The starting design is an antibody Fv set against the putative sporulation protein YqfC from Eubacteriales, possibly a single domain of it. All structures and binding outcomes here are computed predictions, not laboratory measurements.

Target: MLVFNMIRENISDNLKLPKEILLGASVLHVTGQYEIYIENYKNIIEYTDTLIKLQGKTCKMYITGKNLHIEYFNNEDMKIKGRFKNIEFV

Starting design: VH: EVQLQQSGPELVKPGASVKVSCKASGYNIDRYKLYWVKQNHGESLEWIAYILAIQGLTFYNQKFQGKATVTLDKSSSTAFMHLNSLTSEDSAVYYCARYNSRHDFWGQGTLVTVSA VL: QAVVTQESALTTSPGETVTLTCRSSTGFVTGEVTVNWVQEKPDHLFSGLIGVGNKRQPGVPARFSGSLTGDKAVLTITGAQTEDEAIYFCALHYSTQYVFGGGTKLTVL

The predicted pose of the binder on its target:
């Protein structure tokens, strides 16, 4: 937490690099209850149509809902669609 | 460059099995979904299954449960589809494809012919 | 299980605008579904056209565009060319299911 804040201040002053990438944090962009765009994930732990579990560098992310699918994934990001109910950071 | 190179045509007898290969190059096979698709004589397409290589997770079209088994060998970057108990209805062209909604790539197809 | 329906065949002329449609028997929940468009040219040459957010995939000509409305997906070819003669499949990804439409044969005369 403290290291994140110090790097954040330095980066915003001198560089345009996203601080999330520098700190290894996962970034979730949620649109309504239908779409989650995720950056900086490490691994897929579990994937069903009601539960998607992801491993990030700093935490796990448990996404629950109905009719879930991973639209795509690659080395850097993924997009999940469905009807989301809960996002839990573990 | 991304390429999916499939194995050559197969001529097999009814009741036999066949194993179709799909060798991936130019990308990390662990980070993408890979699909298997059947193209029927009428040119219609049916999704068979997809695999998420890093987890070994597979999802099957219910129609192909028990007929098809998909696997992946990470060390050779090669996906496989095994079809068992072949009948004439299994004669088709089979494709592997990388679908990620941003940039899809298709294999060249593998003709499987089940002789009567 | 959803059934995905497309026009079986359409005919157009070079320079014309043509629209291809894709419907699901269960209807679209546009926020919950992924729709892809795939082109098949002669000798089983498949290539992706439209993917995430109805965006053209790399190398796809600007005349191709996709849209998604409440009850259908639409592929539009603005100023069709003779090389656009092909079979066009839509594919629907909903839950863990993936379903192809029957394909539309486009003839450009």
């Amino acid at each position: 937490m403290l290291v994140f804040n110090m790097i954040r201040e330095n980066i915003s002053d001198n560089l345009k690099l996203p601080k999330e990438i520098l700190l290894g944090a996962s970034v979730l962009h949620v649109t309504g209850q239908y779409e989650i765009y995720i950056e900086n994930y490490k691994n897929i732990i579990e994937y069903t149509d009601t539960l998607i579990k992801l491993q990030g560098k700093t935490c796990k992310m448990y996404i629950t809902g109905k009719n879930l699918h991973i639209e795509y994934f690659n080395n850097e990001d993924m997009k999940i669609k469905g009807r989301f109910k809960n996002i839990e950071f573990v | 460059e991304v390429q999916l190179q499939q194995s050559g045509p197969e001529l097999v007898k009814p009741g036999a099995s066949v194993k179709v290969s799909c060798k991936a190059s130019g990308y990390n096979i662990d980070r993408y979904k890979l699909y298997w698709v059947k193209q029927n004589h009428g040119e219609s397409l049916e999704w068979i299954a997809y695999i998420l290589a890093i987890q070994g997770l597979t999802f099957y079209n219910q129609k192909f449960q028990g007929k098809a088994t998909v696997t992946l060998d990470k060390s050779s970057s090669t996906a496989f589809m095994h079809l068992n108990s072949l009948t004439s209805e299994d004669s088709a062209v089979y494709y592997c494809a990388r679908y990620n909604s941003r940039h899809d790539f298709w294999g060249q197809g593998t003709l499987v012919t089940v002789s009567a | 299980q959803a059934v995905v329906t497309q026009e079986s065949a359409l005919t157009t002329s070079p320079g014309e605008t043509v629209t291809l449609t894709c419907r699901s028997s269960t209807g679209f929940v546009t926020g919950e579904v992924t729709v892809n468009w795939v082109q098949e040219k002669p000798d089983h040459l498949f290539s992706g056209l439209i993917g995430v957010g109805n965006k053209r995939q790399p190398g796809v000509p600007a005349r191709f565009s996709g849209s998604l409305t409440g009850d259908k997906a639409v592929l539009t070819i603005t100023g069709a060319q003779t090389e656009d003669e092909a079979i066009y499949f839509c594919a629907l990804h909903y839950s863990t299911q993936y379903v192809f439409g029957g394909g539309t044969k486009l003839t450009v005369l």

Numbering runs sequentially along each chain. Heavy CDR1 reaches the target's loops at Tyr41, Asn74 and Asn75, while heavy CDR2 lies against its Ile44, Tyr47 and Phe73. The light chain makes polar contacts with target Asp49, Asn67, His69, Glu71 and Arg83. This design is the first running best.

## Design 1

Is the Fv predicted to bind better with light Y94H and S95D? No, far worse.

In light CDR3, Tyr94 hydrogen-bonds to target Asn67 and Ser95 to target Asp49. The mutant has no reliable pose. Aspartate at 95 may repel Asp49, though the histidine could also contribute.

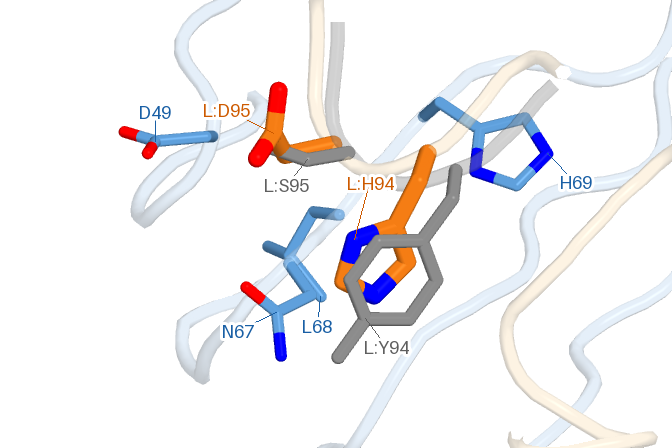
Light Y94H and S95D near target Asp49 and Asn67, with old side chains gray, new ones orange and target residues blue. The close-ups each come from a single predicted structure, whose polar contacts are dashed; a bond that most other predictions lack is treated as absent in the text.

## Design 2

Do heavy R31K and light Y94D compromise predicted binding? Yes, severely.

Heavy Arg31 hydrogen-bonds to target Tyr41, Asn75 and nearby backbone. Lysine keeps its charge, whereas aspartate replaces the ring against target Asn67 with an acid. The model cannot place this Fv confidently, and the pair alone cannot show which mutation matters.

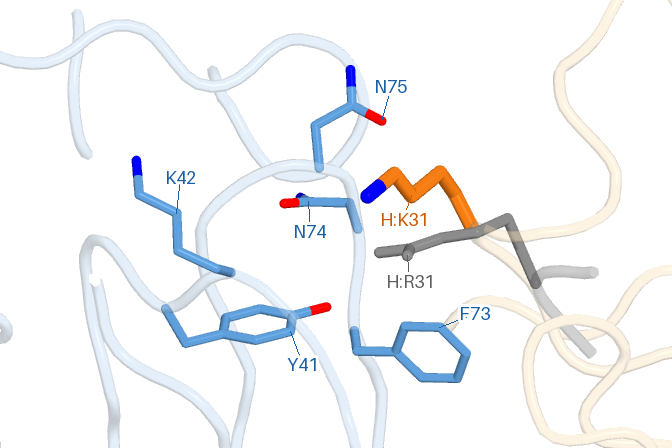
Heavy R31K beside target Tyr41, Asn74 and Asn75.

## Design 3

Could heavy F59L and light Y94D cost the Fv some of its grip? Yes, the modelled grip loosens greatly.

Phe59, in heavy CDR2, rests against target Tyr47, and leucine keeps that position hydrophobic. Again no dependable pose emerges. Suspicion falls on the recurring Y94D, which adds negative charge to a loop that meets target Asp49.

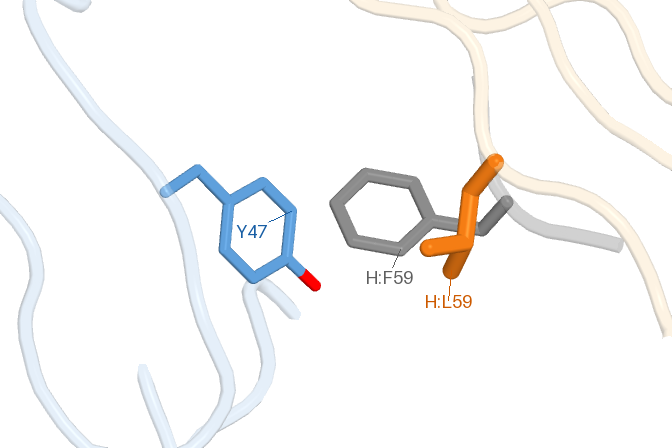
Heavy F59L beside target Tyr47, overlaid on the earlier design's pose.

## Design 4

Do heavy N100K and light E32K improve predicted binding? No, it is far worse.

Asn100, in heavy CDR3, only grazes target Tyr72 and Phe73, but Glu32, in light CDR1, forms a salt bridge with target Arg83. Reversing that charge plausibly turns attraction into repulsion, though the new pose is too uncertain to confirm it.

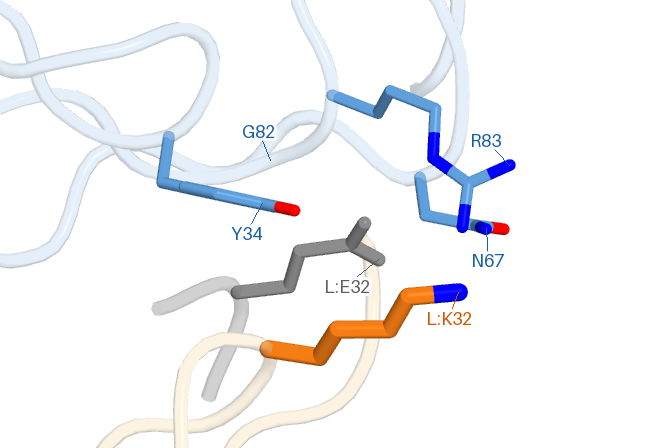
Light E32K near target Gly82 and Arg83, overlaid on the earlier design's pose.

## Design 5

Is binding expected to suffer with heavy R102H and light E32V? Yes, it weakens.

Arg102, in heavy CDR3, has no lasting contact with the target. Valine at light 32 cannot form the salt bridge to target Arg83, making it the likelier cause, but there is no trustworthy pose to inspect.

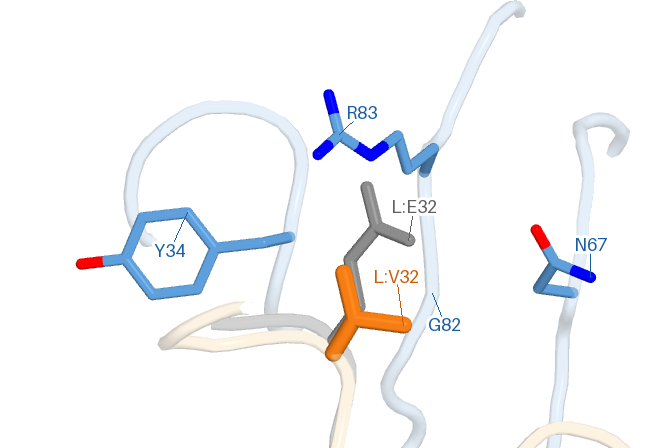
Light E32V near target Asn67, Gly82 and Arg83.

## Design 6

Could heavy R31K and light Y94V loosen the hold? No, the predicted hold stays about the same.

Lys31 keeps only target Asn75 among the arginine's partners, Val94 loses target Asn67, and heavy Gln55 drops its hydrogen bond to the target's Ile44 backbone. These contacts appear dispensable. Design 2 differs only in having aspartate at light 94, which implicates that acid in its result.

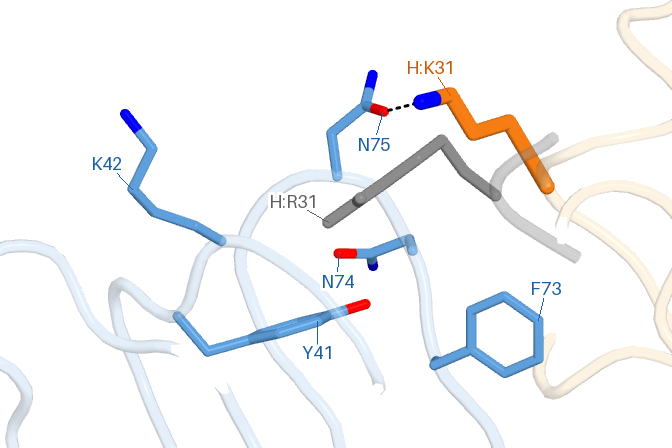
Heavy R31K near target Tyr41 and Asn75.

## Design 7

Does the model favor light T34R and S95Y? No, predicted binding is far worse.

Thr34, in light CDR1, hydrogen-bonds to target His69 and Glu71, as Ser95 does to target Asp49. The mutant finds no convincing pose. Both small hydroxyl side chains give way to bulky ones, so crowding at either site is plausible.

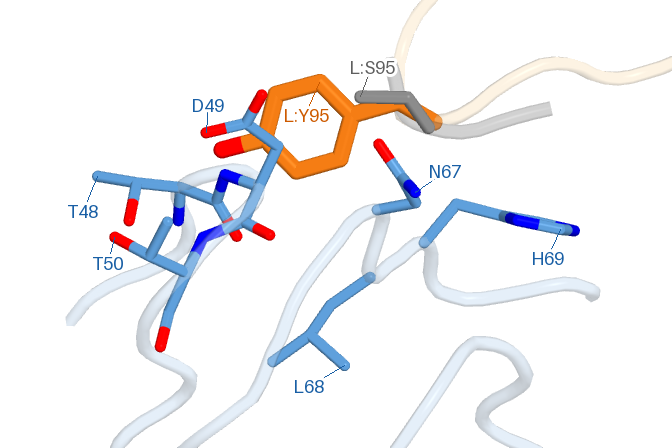
Light S95Y near target Asp49 and Asn67, overlaid on the earlier design's pose.

## Design 8

Do heavy Y32M and S101G compromise binding? They don't; they are predicted to strengthen it, and this becomes the running best.

In heavy CDR1, Tyr32 leans on target Asn74, whereas methionine just brushes target Phe73. In CDR3, glycine gives up most of Ser101's contact with target Tyr72. Meanwhile, heavy Ile54 gains packing against Phe73 and the heavy Asn100 backbone hydrogen-bonds to Asn74, although light His93 loses its bond to target His69. Slimmer side chains may let neighboring residues settle better.

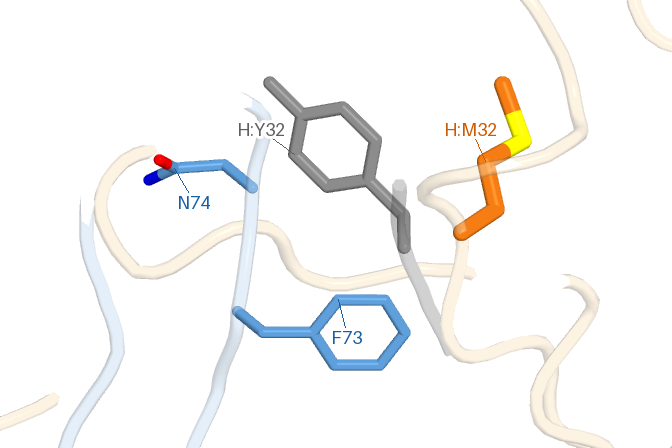
Heavy Y32M beside target Phe73 and Asn74.

## Design 9

Could heavy K33F and L52M cost some grip? No, the modelled grip tightens, and both join the running best.

Lys33, in CDR1, touches target Phe73 and hydrogen-bonds to the target's Ile70 backbone. Phenylalanine instead packs against target Tyr47, Ile70, Tyr72 and Phe73. In CDR2, Met52 keeps leucine's contacts with Tyr47 and Phe73 and also reaches target Ile44. This hydrophobic patch probably suits nonpolar side chains better than a charge, though neither mutation is tested alone. Light Glu32 also gains a hydrogen bond to target Asn67, and light His93 regains its bond to His69.

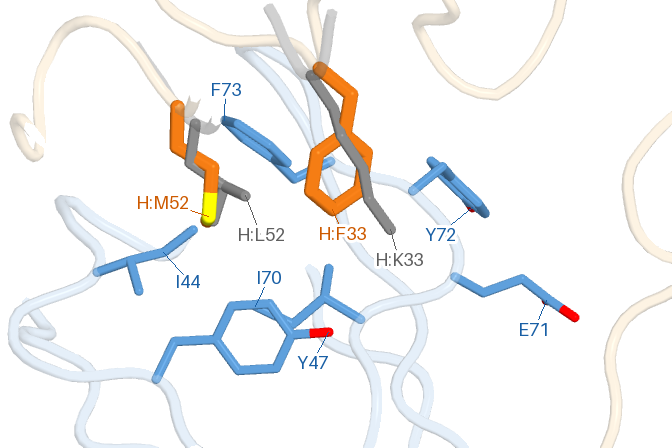
Heavy K33F and L52M among target Ile44, Tyr47, Ile70, Tyr72 and Phe73.

## Design 10

Is predicted binding better with heavy R31K and light H93R? No, worse.

Lys31 lies against target Asn74 and Asn75 without the arginine's hydrogen bonds. In light CDR3, Arg93 still touches target His69 but trades the backbone hydrogen bond to it for bonds to the target's Ile70 and Glu71 backbone. Since R31K is tolerated in design 6, the long, charged Arg93 is the likelier problem.

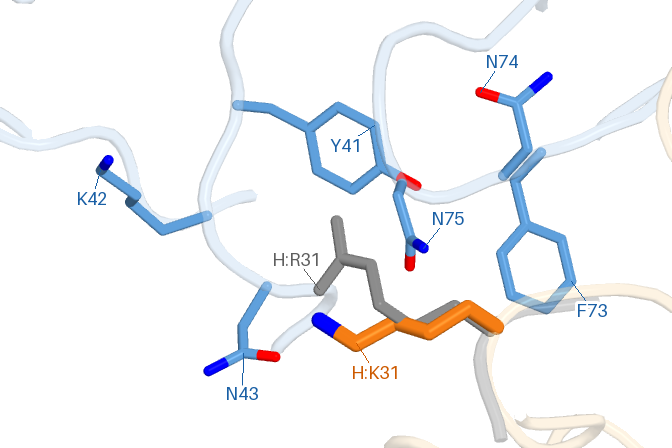
Heavy R31K near target Tyr41, Asn74 and Asn75.

## Design 11

Do heavy R31K and L57I weaken computed binding? No, it remains essentially intact.

Lys31 loses the hydrogen bonds to target Tyr41 and Asn75 but keeps the one to the target's Lys42 backbone. In CDR2, Ile57 packs against target Tyr47, which leucine only skims. Heavy Tyr50 gains a hydrogen bond to Tyr47, while light Glu32 loses its bond to target Asn67. These conservative changes may simply balance out.

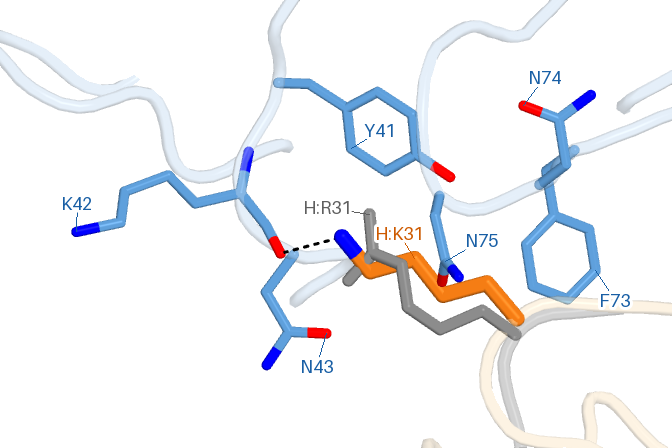
Heavy R31K beside target Tyr41, Lys42 and Phe73.

## Design 12

Could heavy R31K with light V29I and H93R loosen the grip? Yes, the predicted grip loosens.

Neither valine nor isoleucine at 29, in light CDR1, engages the target steadily. Lys31 keeps the bond to the target's Lys42 backbone, and Arg93 again binds its Ile70 and Glu71 backbone. Light Thr96 loses contact with target Tyr47 and Asp49. The repeated decline with H93R suggests that its new hydrogen bonds do not make up for a poorer fit.

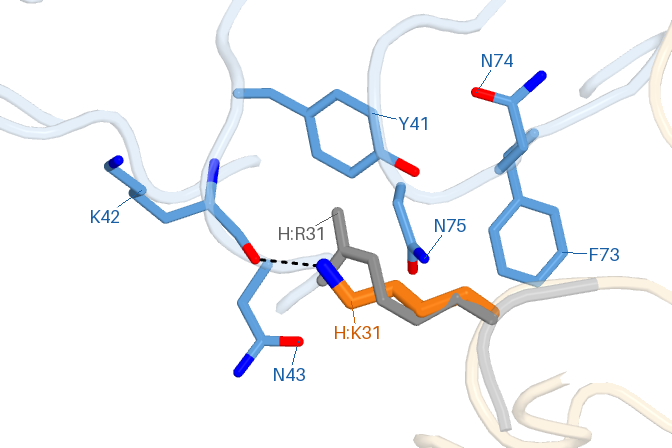
Heavy R31K near target Lys42, Phe73 and Asn75.

## Design 13

Is the Fv expected to bind better with heavy R31P and G101R? No, far worse.

Proline cannot supply Arg31's hydrogen bonds to target Tyr41 and Asn75, and it restricts the CDR1 backbone. Arginine adds bulk where Gly101 sits close to target Tyr72. Either could disturb the interface, and no credible pose remains to tell which.

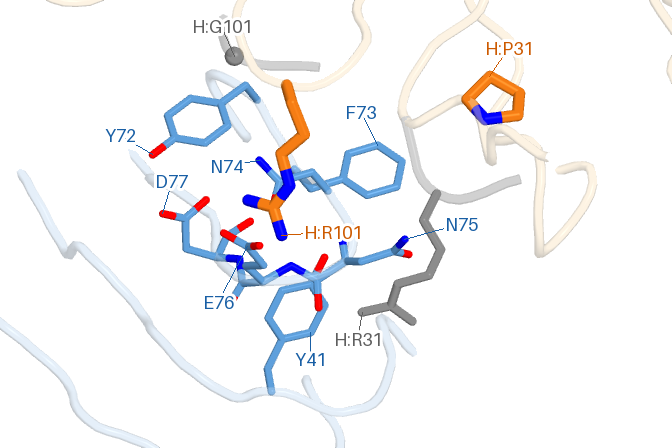
Heavy R31P and G101R near target Tyr41, Tyr72 and Asn75, overlaid on the earlier design's pose.

## Design 14

Do heavy Y50V and light E32Y compromise modelled binding? Yes, they do.

Tyr50, in heavy CDR2, lightly touches target Tyr47, and valine loses that contact. Light Tyr32 packs against target Asn67, Gly82 and Arg83 but lacks glutamate's charge and its hydrogen bond to Asn67. Light Tyr94 and Ser95 also lose contacts with Asn67, perhaps displaced by the new ring. Either mutation could be responsible.

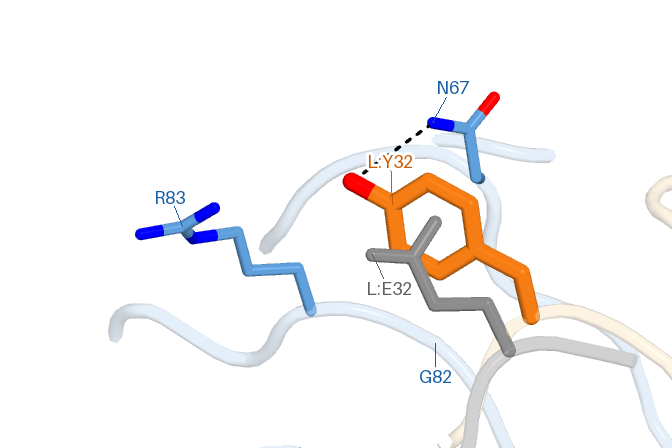
Light E32Y beside target Asn67, Gly82 and Arg83.

## Design 15

Could heavy F59V and Y99D with light Y94I cost the Fv its hold? No, the predicted hold tightens, making this the running best.

Val59 still packs against target Tyr47, and heavy Tyr50 now packs against and hydrogen-bonds to that ring, perhaps using the freed space. In heavy CDR3, Asp99 gives up tyrosine's contact with target Tyr72. Ile94 leaves target Asn67 and just grazes target His69. The mutated residues themselves lose contacts overall, so their contacts do not explain the gain.

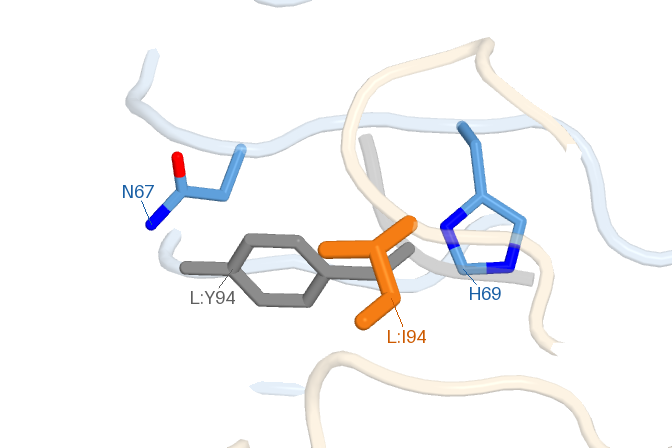
Light Y94I near target Asn67 and His69.

## What the target wants

Design 15 is the overall best, predicted to bind far better than the start. It carries heavy Y32M, K33F, L52M, F59V, Y99D and S101G, plus light Y94I.

Final design: VH: EVQLQQSGPELVKPGASVKVSCKASGYNIDRMFLYWVKQNHGESLEWIAYIMAIQGLTVYNQKFQGKATVTLDKSSSTAFMHLNSLTSEDSAVYYCARDNGRHDFWGQGTLVTVSA VL: QAVVTQESALTTSPGETVTLTCRSSTGFVTGEVTVNWVQEKPDHLFSGLIGVGNKRQPGVPARFSGSLTGDKAVLTITGAQTEDEAIYFCALHISTQYVFGGGTKLTVL

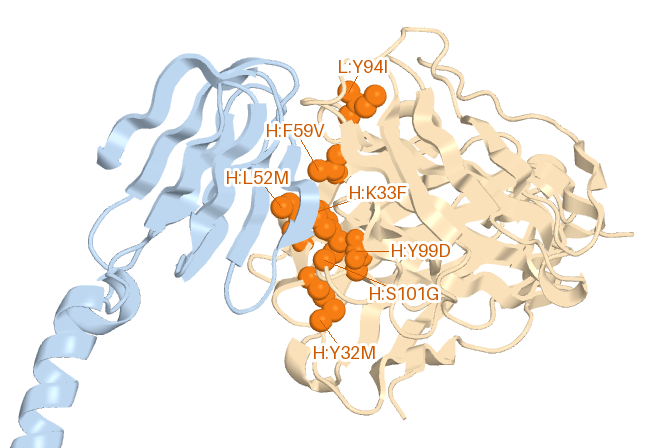
The final complex, with the target pale blue, the binder pale orange and side chains that differ from the start as orange spheres.

The predictions favor a hydrophobic heavy-chain surface over target Ile44, Tyr47, Ile70, Tyr72 and Phe73: phenylalanine at 33 and methionine at 52, supported by Tyr50, Ile54 and Val59. They also favor methionine at heavy 32 paired with glycine at 101. Heavy 31 suits a long, basic side chain near target Tyr41 and Asn75, with lysine tolerated in place of arginine.

On the light chain, they favor polar partners: Glu32 for target Arg83 and Asn67, His93 for target His69, and small hydroxyl side chains at 34 and 95. Light 94 accepts valine or isoleucine and needs no hydrogen bond.

The predictions argue against acids at light 94 or 95, replacing light Glu32, arginine at light 93, bulk at light 34, light 95 or heavy 101, and proline at heavy 31. Most of these come from combined mutations, so the individual warnings remain inferences.